# Mutating a minibinder against a TetR/AcrR family regulator

Target, a TetR/AcrR family transcriptional regulator from Bacillota (possibly one domain of it): MIGRTTIKDILADSLIELMGTYPLEKITVQMIADNCHTTRQTFYYHFKDKFQLVNWIFRTSIDAVTSGSSSVDPWSEVLGKMLHSMKQNACFYENALAYEGQNSFQKYITEYTRIAYTNELRKRISKNEMTPSLVFSIEFNSYGATGMIQNWIKQKMSTDPFELAEIIADNMPESMKIYFC

Starting binder, 67 residues: MTYEEIREQALDRVREGVAAGKLTPEEIFMLAARFVEEQKNGGADISEEELEAIYQSLVELLKELEQ

Backbone model:
Amino acid sequence: MIGRTTIKDILADSLIELMGTYPLEKITVQMIADNCHTTRQTFYYHFKDKFQLVNWIFRTSIDAVTSGSSSVDPWSEVLGKMLHSMKQNACFYENALAYEGQNSFQKYITEYTRIAYTNELRKRISKNEMTPSLVFSIEFNSYGATGMIQNWIKQKMSTDPFELAEIIADNMPESMKIYFC
Amino acid sequence: MTYEEIREQALDRVREGVAAGKLTPEEIFMLAARFVEEQKNGGADISEEELEAIYQSLVELLKELEQ
């Protein structure tokens, strides 16, 4: 079957549906399993907890829309595709970001962003050019970019995704811009 | 049964299933997990966090023994 549905996809759809009604904090693994007619055991074989499933939903959806990007694509367009994809699932992201406990989605998206910038840069430079100063710039930019994305989500994603992406990209540290633009 | 007794018996079921060499990792997990759920449903006093820790331990052991 083209685009076959996996058990991970079934569990993801169940959690997304529940997050349309309940805050993430109140959703149990038993609720997720019941809503898609499977078992707790099946859930735990695939995910250690609901937070890992939240992170998986984000990662797989973003990977799907950015997988065709090349090092010649403007970074603002790559980021714009990510933000556009997030807007198509706004209720999920608003709910996921509202949870501020341990294993928060906020922490995961920050680390994902840092890794994404690092990986994109590695396509363009040698290992010798990945200096401690550049690593710091990547981390600095990742906190700033993530903070602006979180605020955008909390403000109901009112700014156009590609417009926001361009603003974020324009504000990256100069030390990074020479490699991304 | 106590959390530690349930955890250790579930892990033993994984070790035995891998050693027998007749089941897939998923099938082995499901058998060990069925034991855990039977204890929970039978009134064992294990928290949700403890249940998750047991399941994580089973998955980790399966990955370790696959190498």

The site centred on the target's helical residues Arg40, Gln41, Thr42, Tyr44 and Tyr45, with Lys48 and Asp49 in an adjoining loop. The binder's helix 2 lay mainly against Gln41 and Tyr45, and its helix 3 mainly against Tyr44. Each helix supplied a glutamate that formed a salt bridge with the target's Arg40.

No binding was measured, and every structure and effect described here is a prediction. Each mutant was made from the best binder so far, called the parent sequence, and compared with it.

## Helix 3 and the target's tyrosines

Introduced into the binder, E52W/Y55W lowered the predicted affinity. Binder Glu52 had packed against target Tyr44 and hydrogen-bonded to it, whereas Trp52 kept only the packing. Trp55 reached beyond Tyr44 to the target's Arg40 and Gln41, but binder Phe29 lost its contact with Tyr44, and Leu51 with Arg40. The two bulky rings may have crowded their neighbours out of place.

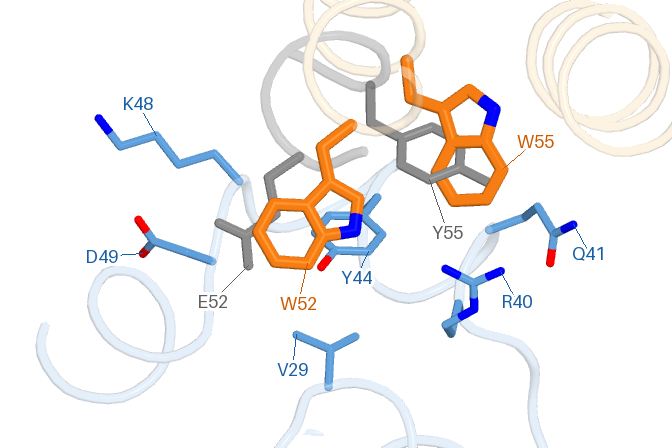
E52W/Y55W near target Arg40, Gln41 and Tyr44, with old side chains in gray, new ones in orange and target residues in blue. The close-ups each come from a single predicted structure, whose polar contacts are dashed; some don't hold up in repeat predictions, and the text doesn't count them.

For the E26L/E52R variant, predicted binding deteriorated sharply. Binder Glu26 had rested on target Tyr45, with a backbone hydrogen bond, while Glu52 had engaged Tyr44. The mutant could not be placed reliably, so its contacts were unknown. Reversing the charge at position 52, near the target's Lys48, was one possible cause.

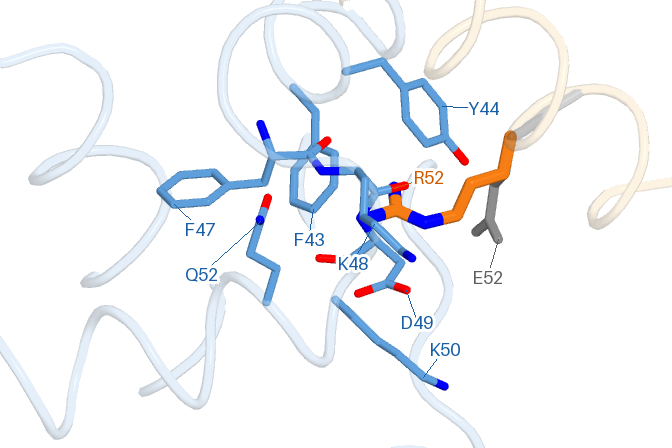
E52R near target Tyr44, Lys48 and Asp49, with the mutant laid onto the parent's pose.

The model said E48D/E52Q left the interface about as strong as before. The shorter Asp48 only grazed target Arg40, where Glu48 had made a salt bridge. Gln52 still packed against target Tyr44, but hydrogen-bonded to the backbone of Lys48 instead, as its amide can donate a hydrogen that a carboxylate lacks. Gains and losses may have cancelled, and the parent sequence was retained.

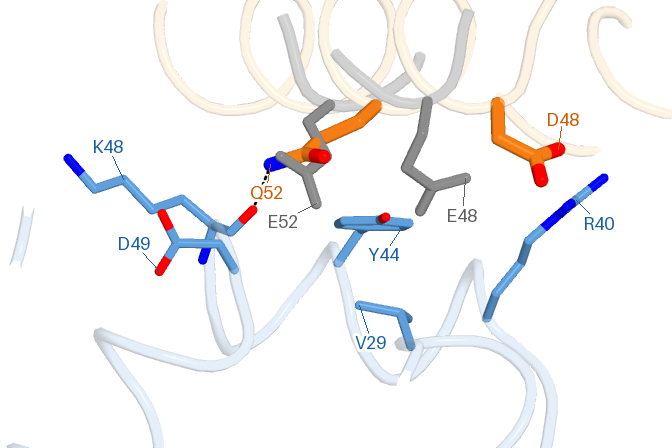
E48D/E52Q near target Arg40, Tyr44 and Lys48.

With F29T/L51Y included, the binder was expected to fall far short of the parent sequence. Binder Phe29 had lain against the target's Gln41, Tyr44 and Tyr45, and Leu51 against Arg40. No dependable pose emerged. Threonine offers much less nonpolar surface than phenylalanine, and tyrosine needs more room than leucine, so either mutation could have spoiled the fit.

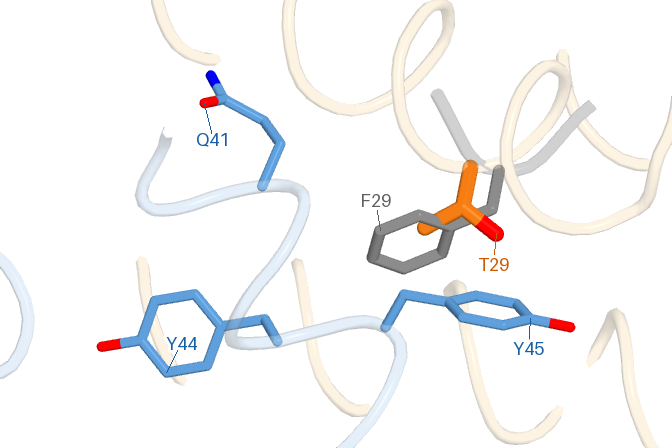
F29T beside target Gln41, Tyr44 and Tyr45.

## Helix 2 around Gln41

The predicted effect of R34K/E37M was weaker binding. Neither arginine nor lysine at binder position 34 touched the target steadily. Glu37, however, had paired with target Arg40 and packed against Gln41, and the uncharged Met37 merely brushed them. Binder Leu51 also slipped off Arg40. The missing salt bridge was the most plausible explanation.

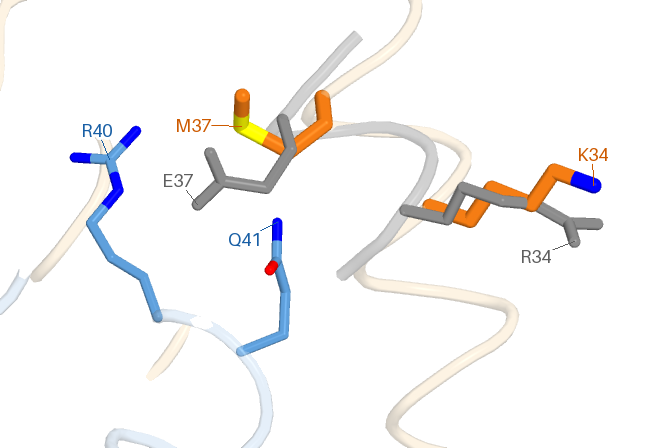
R34K/E37M with target Arg40 and Gln41.

Due to R34N/V59S, the modelled interaction was reinforced, and this mutant became the parent sequence. Where binder Arg34 had made no steady contact, Asn34 hydrogen-bonded to target Gln41, a natural pairing of two amides. Val59 had only skimmed the target's Tyr44 and Tyr45, and Ser59 skimmed Tyr44 alone. Binder Phe29 lost its packing on Gln41. The new hydrogen bond may explain the gain, though neither mutation was tested separately.

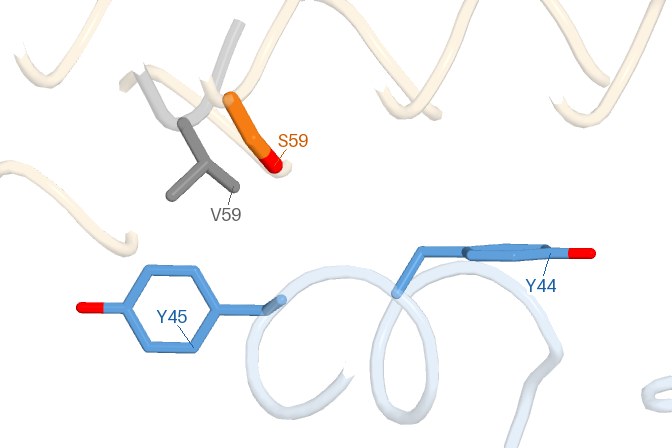
V59S near target Tyr44 and Tyr45.

Once in the binder, A33V/E48K gave a greatly reduced predicted affinity. Binder Ala33 had sat against target Gln41, and Glu48 had bridged to Arg40. The mutant's placement was too uncertain to show contacts. Branched valine may not have fitted the alanine's space, and lysine would have brought a positive charge toward the arginine.

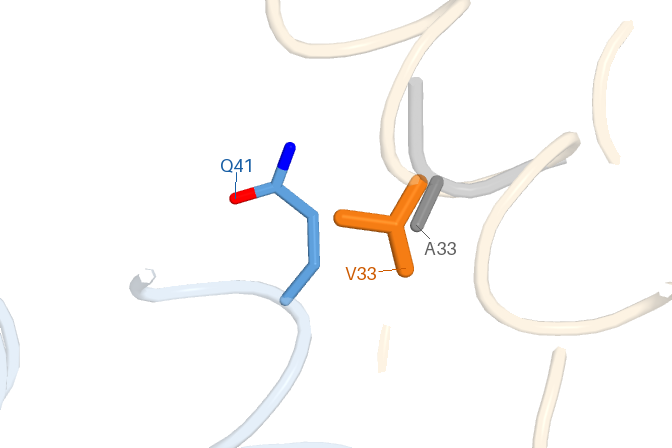
A33V beside target Gln41, with the mutant laid onto the parent's pose.

## The side chains facing Tyr44 and Arg40

For the E52V/Y55L variant, computed binding became much weaker. In the parent sequence, Glu52 hydrogen-bonded to target Tyr44, while Tyr55 packed against Tyr44 and Gln41. The mutant was modelled in a different pose, with Val52 against the target's Asn103, Ser104 and Lys107, and Leu55 against Ser104, Lys107 and Tyr108. This shift suggested that two smaller aliphatic side chains could not hold the original site.

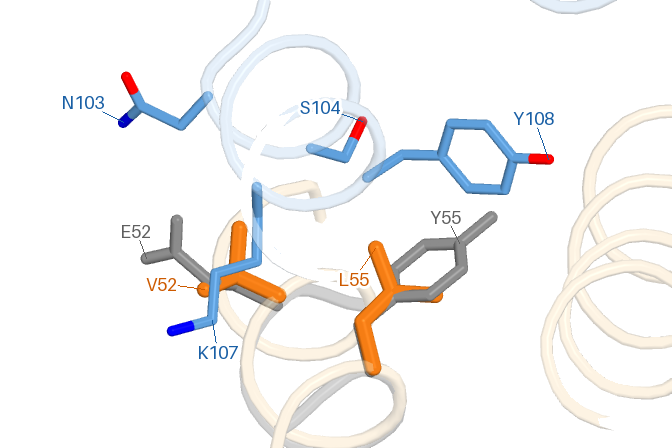
E52V/Y55L near target Asn103, Ser104, Lys107 and Tyr108, with the old binder laid onto the new pose.

According to the model, P25E/E37T weakened the interface severely. Binder position 25 only brushed target Tyr45, before and after. Thr37 hydrogen-bonded to target Gln41 but gave up the salt bridge to Arg40. Binder Glu52 now paired with that arginine and Phe29 regained Gln41, while Leu51 lost its packing on Arg40. The replacement contacts apparently did not compensate, although removing proline could also have altered helix 2.

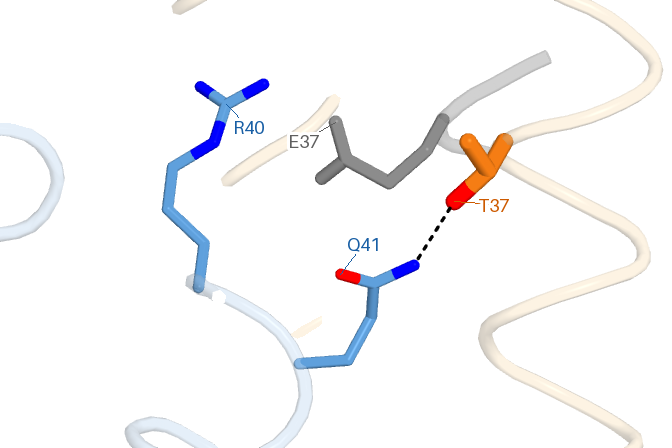
E37T beside target Arg40 and Gln41.

As long as it carried E37D/E52Q, the binder was predicted to trail the parent sequence by a wide margin. Binder Glu37 had engaged the target's Arg40 and Gln41, and Glu52 its Tyr44, but the mutant had no trustworthy pose. Since E52Q had been tolerated alongside E48D, suspicion fell on Asp37, which kept the charge but was one carbon shorter.

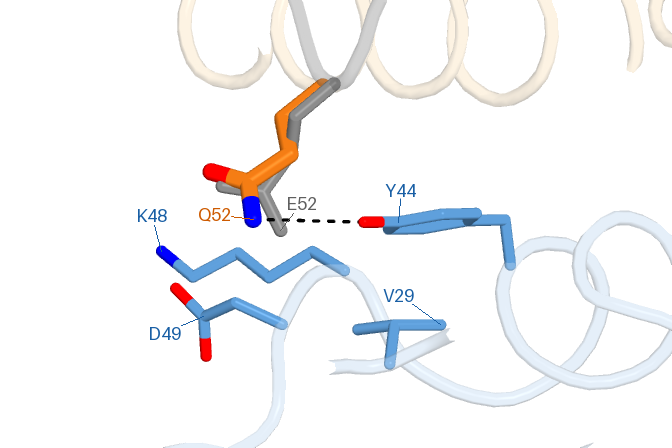
E52Q near target Tyr44, Lys48 and Asp49.

The expected effect of E26D/Y55F was far weaker binding. Binder Glu26 had packed against target Tyr45, and Tyr55 against Gln41 and Tyr44. The mutations removed only a methylene and a hydroxyl, yet the model could not settle on a binding mode. The earlier contacts did not explain so large a loss.

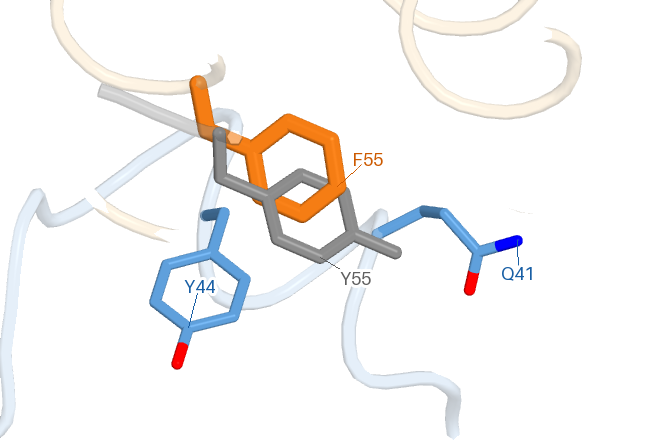
Y55F beside target Gln41 and Tyr44.

Owing to E52K/Y55Q, the predicted interaction was badly undermined. Lysine reversed the charge of the binder residue that had hydrogen-bonded to target Tyr44, and glutamine removed the ring that had covered Tyr44 and Gln41. With no reliable pose to inspect, either change remained a plausible cause.

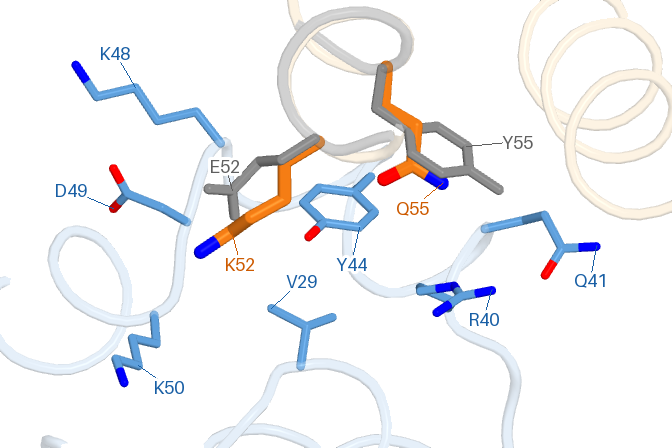
E52K/Y55Q near target Gln41, Tyr44 and Lys48, with the mutant laid onto the parent's pose.

## The charged edges at Arg40 and Lys48

Introduced into the binder, E48D/Q56N improved the predicted affinity, and this mutant became the parent sequence. Binder Asp48 kept the salt bridge to target Arg40, unlike in the E48D/E52Q mutant, so its reach seemed to depend on context. Asn56 packed against target Lys48, which Gln56 had only grazed in the preceding parent. Shorter side chains have less flexibility to lose on binding, which may have helped, but their separate contributions were unresolved.

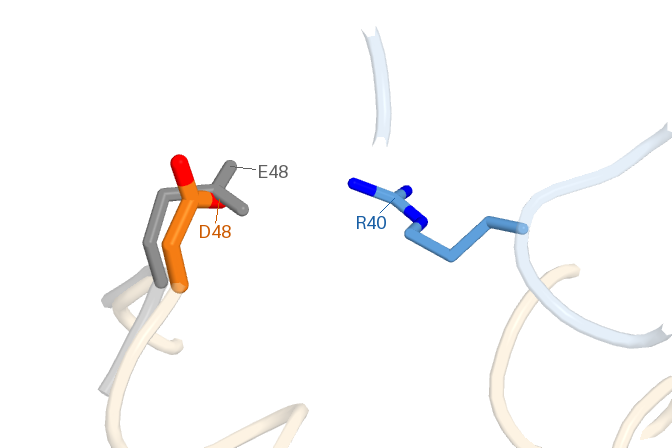
E48D beside target Arg40.

For the A33Q/D48G variant, predicted binding fell steeply. Glutamine put a long side chain where binder Ala33 had nestled against target Gln41. Glycine removed the carboxylate that had paired with target Arg40, and it also tends to destabilize helices. The pose was unreliable, leaving crowding, lost charge and a looser helix all possible.

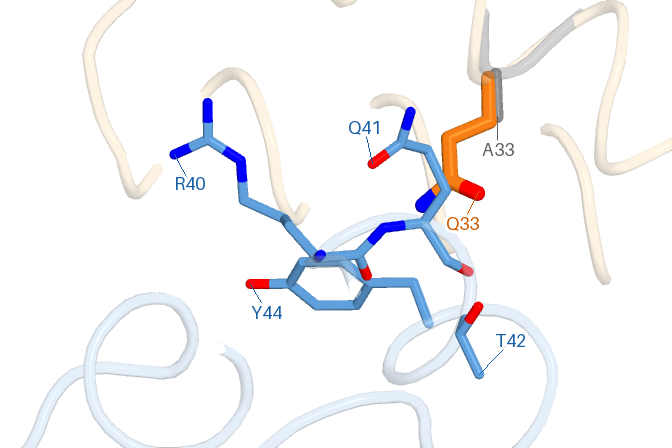
A33Q near target Arg40, Gln41 and Thr42, with the mutant laid onto the parent's pose.

The model said L51E/E52Q greatly weakened the interface. Binder Glu51 formed a salt bridge with target Arg40, where leucine had packed. Gln52 kept its hold on target Tyr44, bonded to the Lys48 backbone and removed a negative charge near Asp49. However, binder Glu37 lost both Arg40 and Gln41, Asn34 lost its hydrogen bond, and the binder's Lys40 came close to the like-charged target Arg40. The new salt bridge seemed to come at the expense of helix 2's contacts.

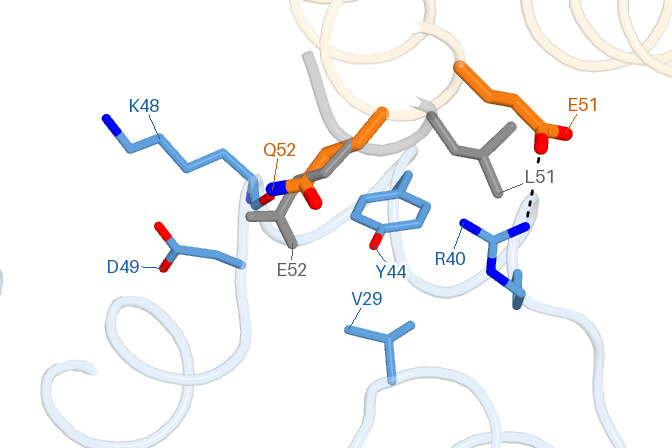
L51E/E52Q near target Arg40, Tyr44, Lys48 and Asp49.

## The interface as a whole

The best design carried R34N/E48D/Q56N/V59S. It was predicted to bind far better than the starting binder, and its interface was modelled with confidence.

Final binder: MTYEEIREQALDRVREGVAAGKLTPEEIFMLAANFVEEQKNGGADISDEELEAIYNSLSELLKELEQ

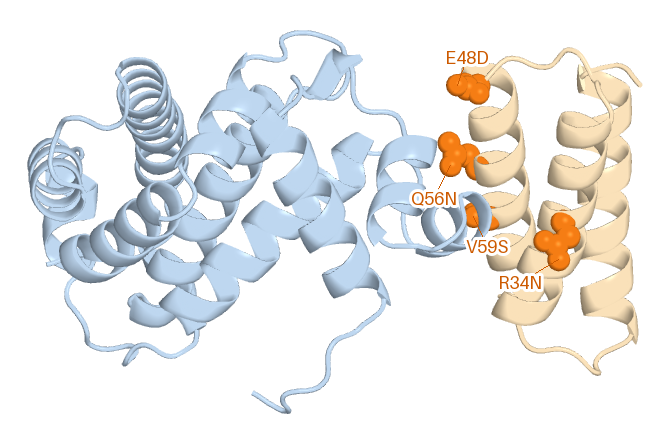
The final complex, with the target in pale blue, the binder in pale orange and the side chains that differ from the start as orange spheres.

Because mutations came in pairs, the preferences at single positions remained inferences. The predictions favored a packed centre, with binder Phe29 against target Tyr44 and Tyr45, Met30 against Gln41, Thr42 and Tyr45, and Tyr55 against Gln41 and Tyr44. Binder Glu26 added packing on Tyr45, and a small residue, Ala33, suited the spot beside Gln41.

Around this centre, they favored surrounding target Arg40 with a full-length glutamate at binder position 37, an acid at 48 and a nonpolar leucine at 51. Binder position 52 suited glutamate against target Tyr44, with glutamine tolerated in one pairing. Short amides at 34 and 56 met the target's Gln41 and Lys48, while Ser59 sat at the margin.

The changes to avoid, on these predictions, were shortening or neutralizing binder Glu37, enlarging Ala33, placing positive charge at 48 or 52, and replacing Glu26, Phe29, Leu51 or Tyr55. Extra bulk or a new salt bridge brought no predicted benefit when existing contacts were displaced.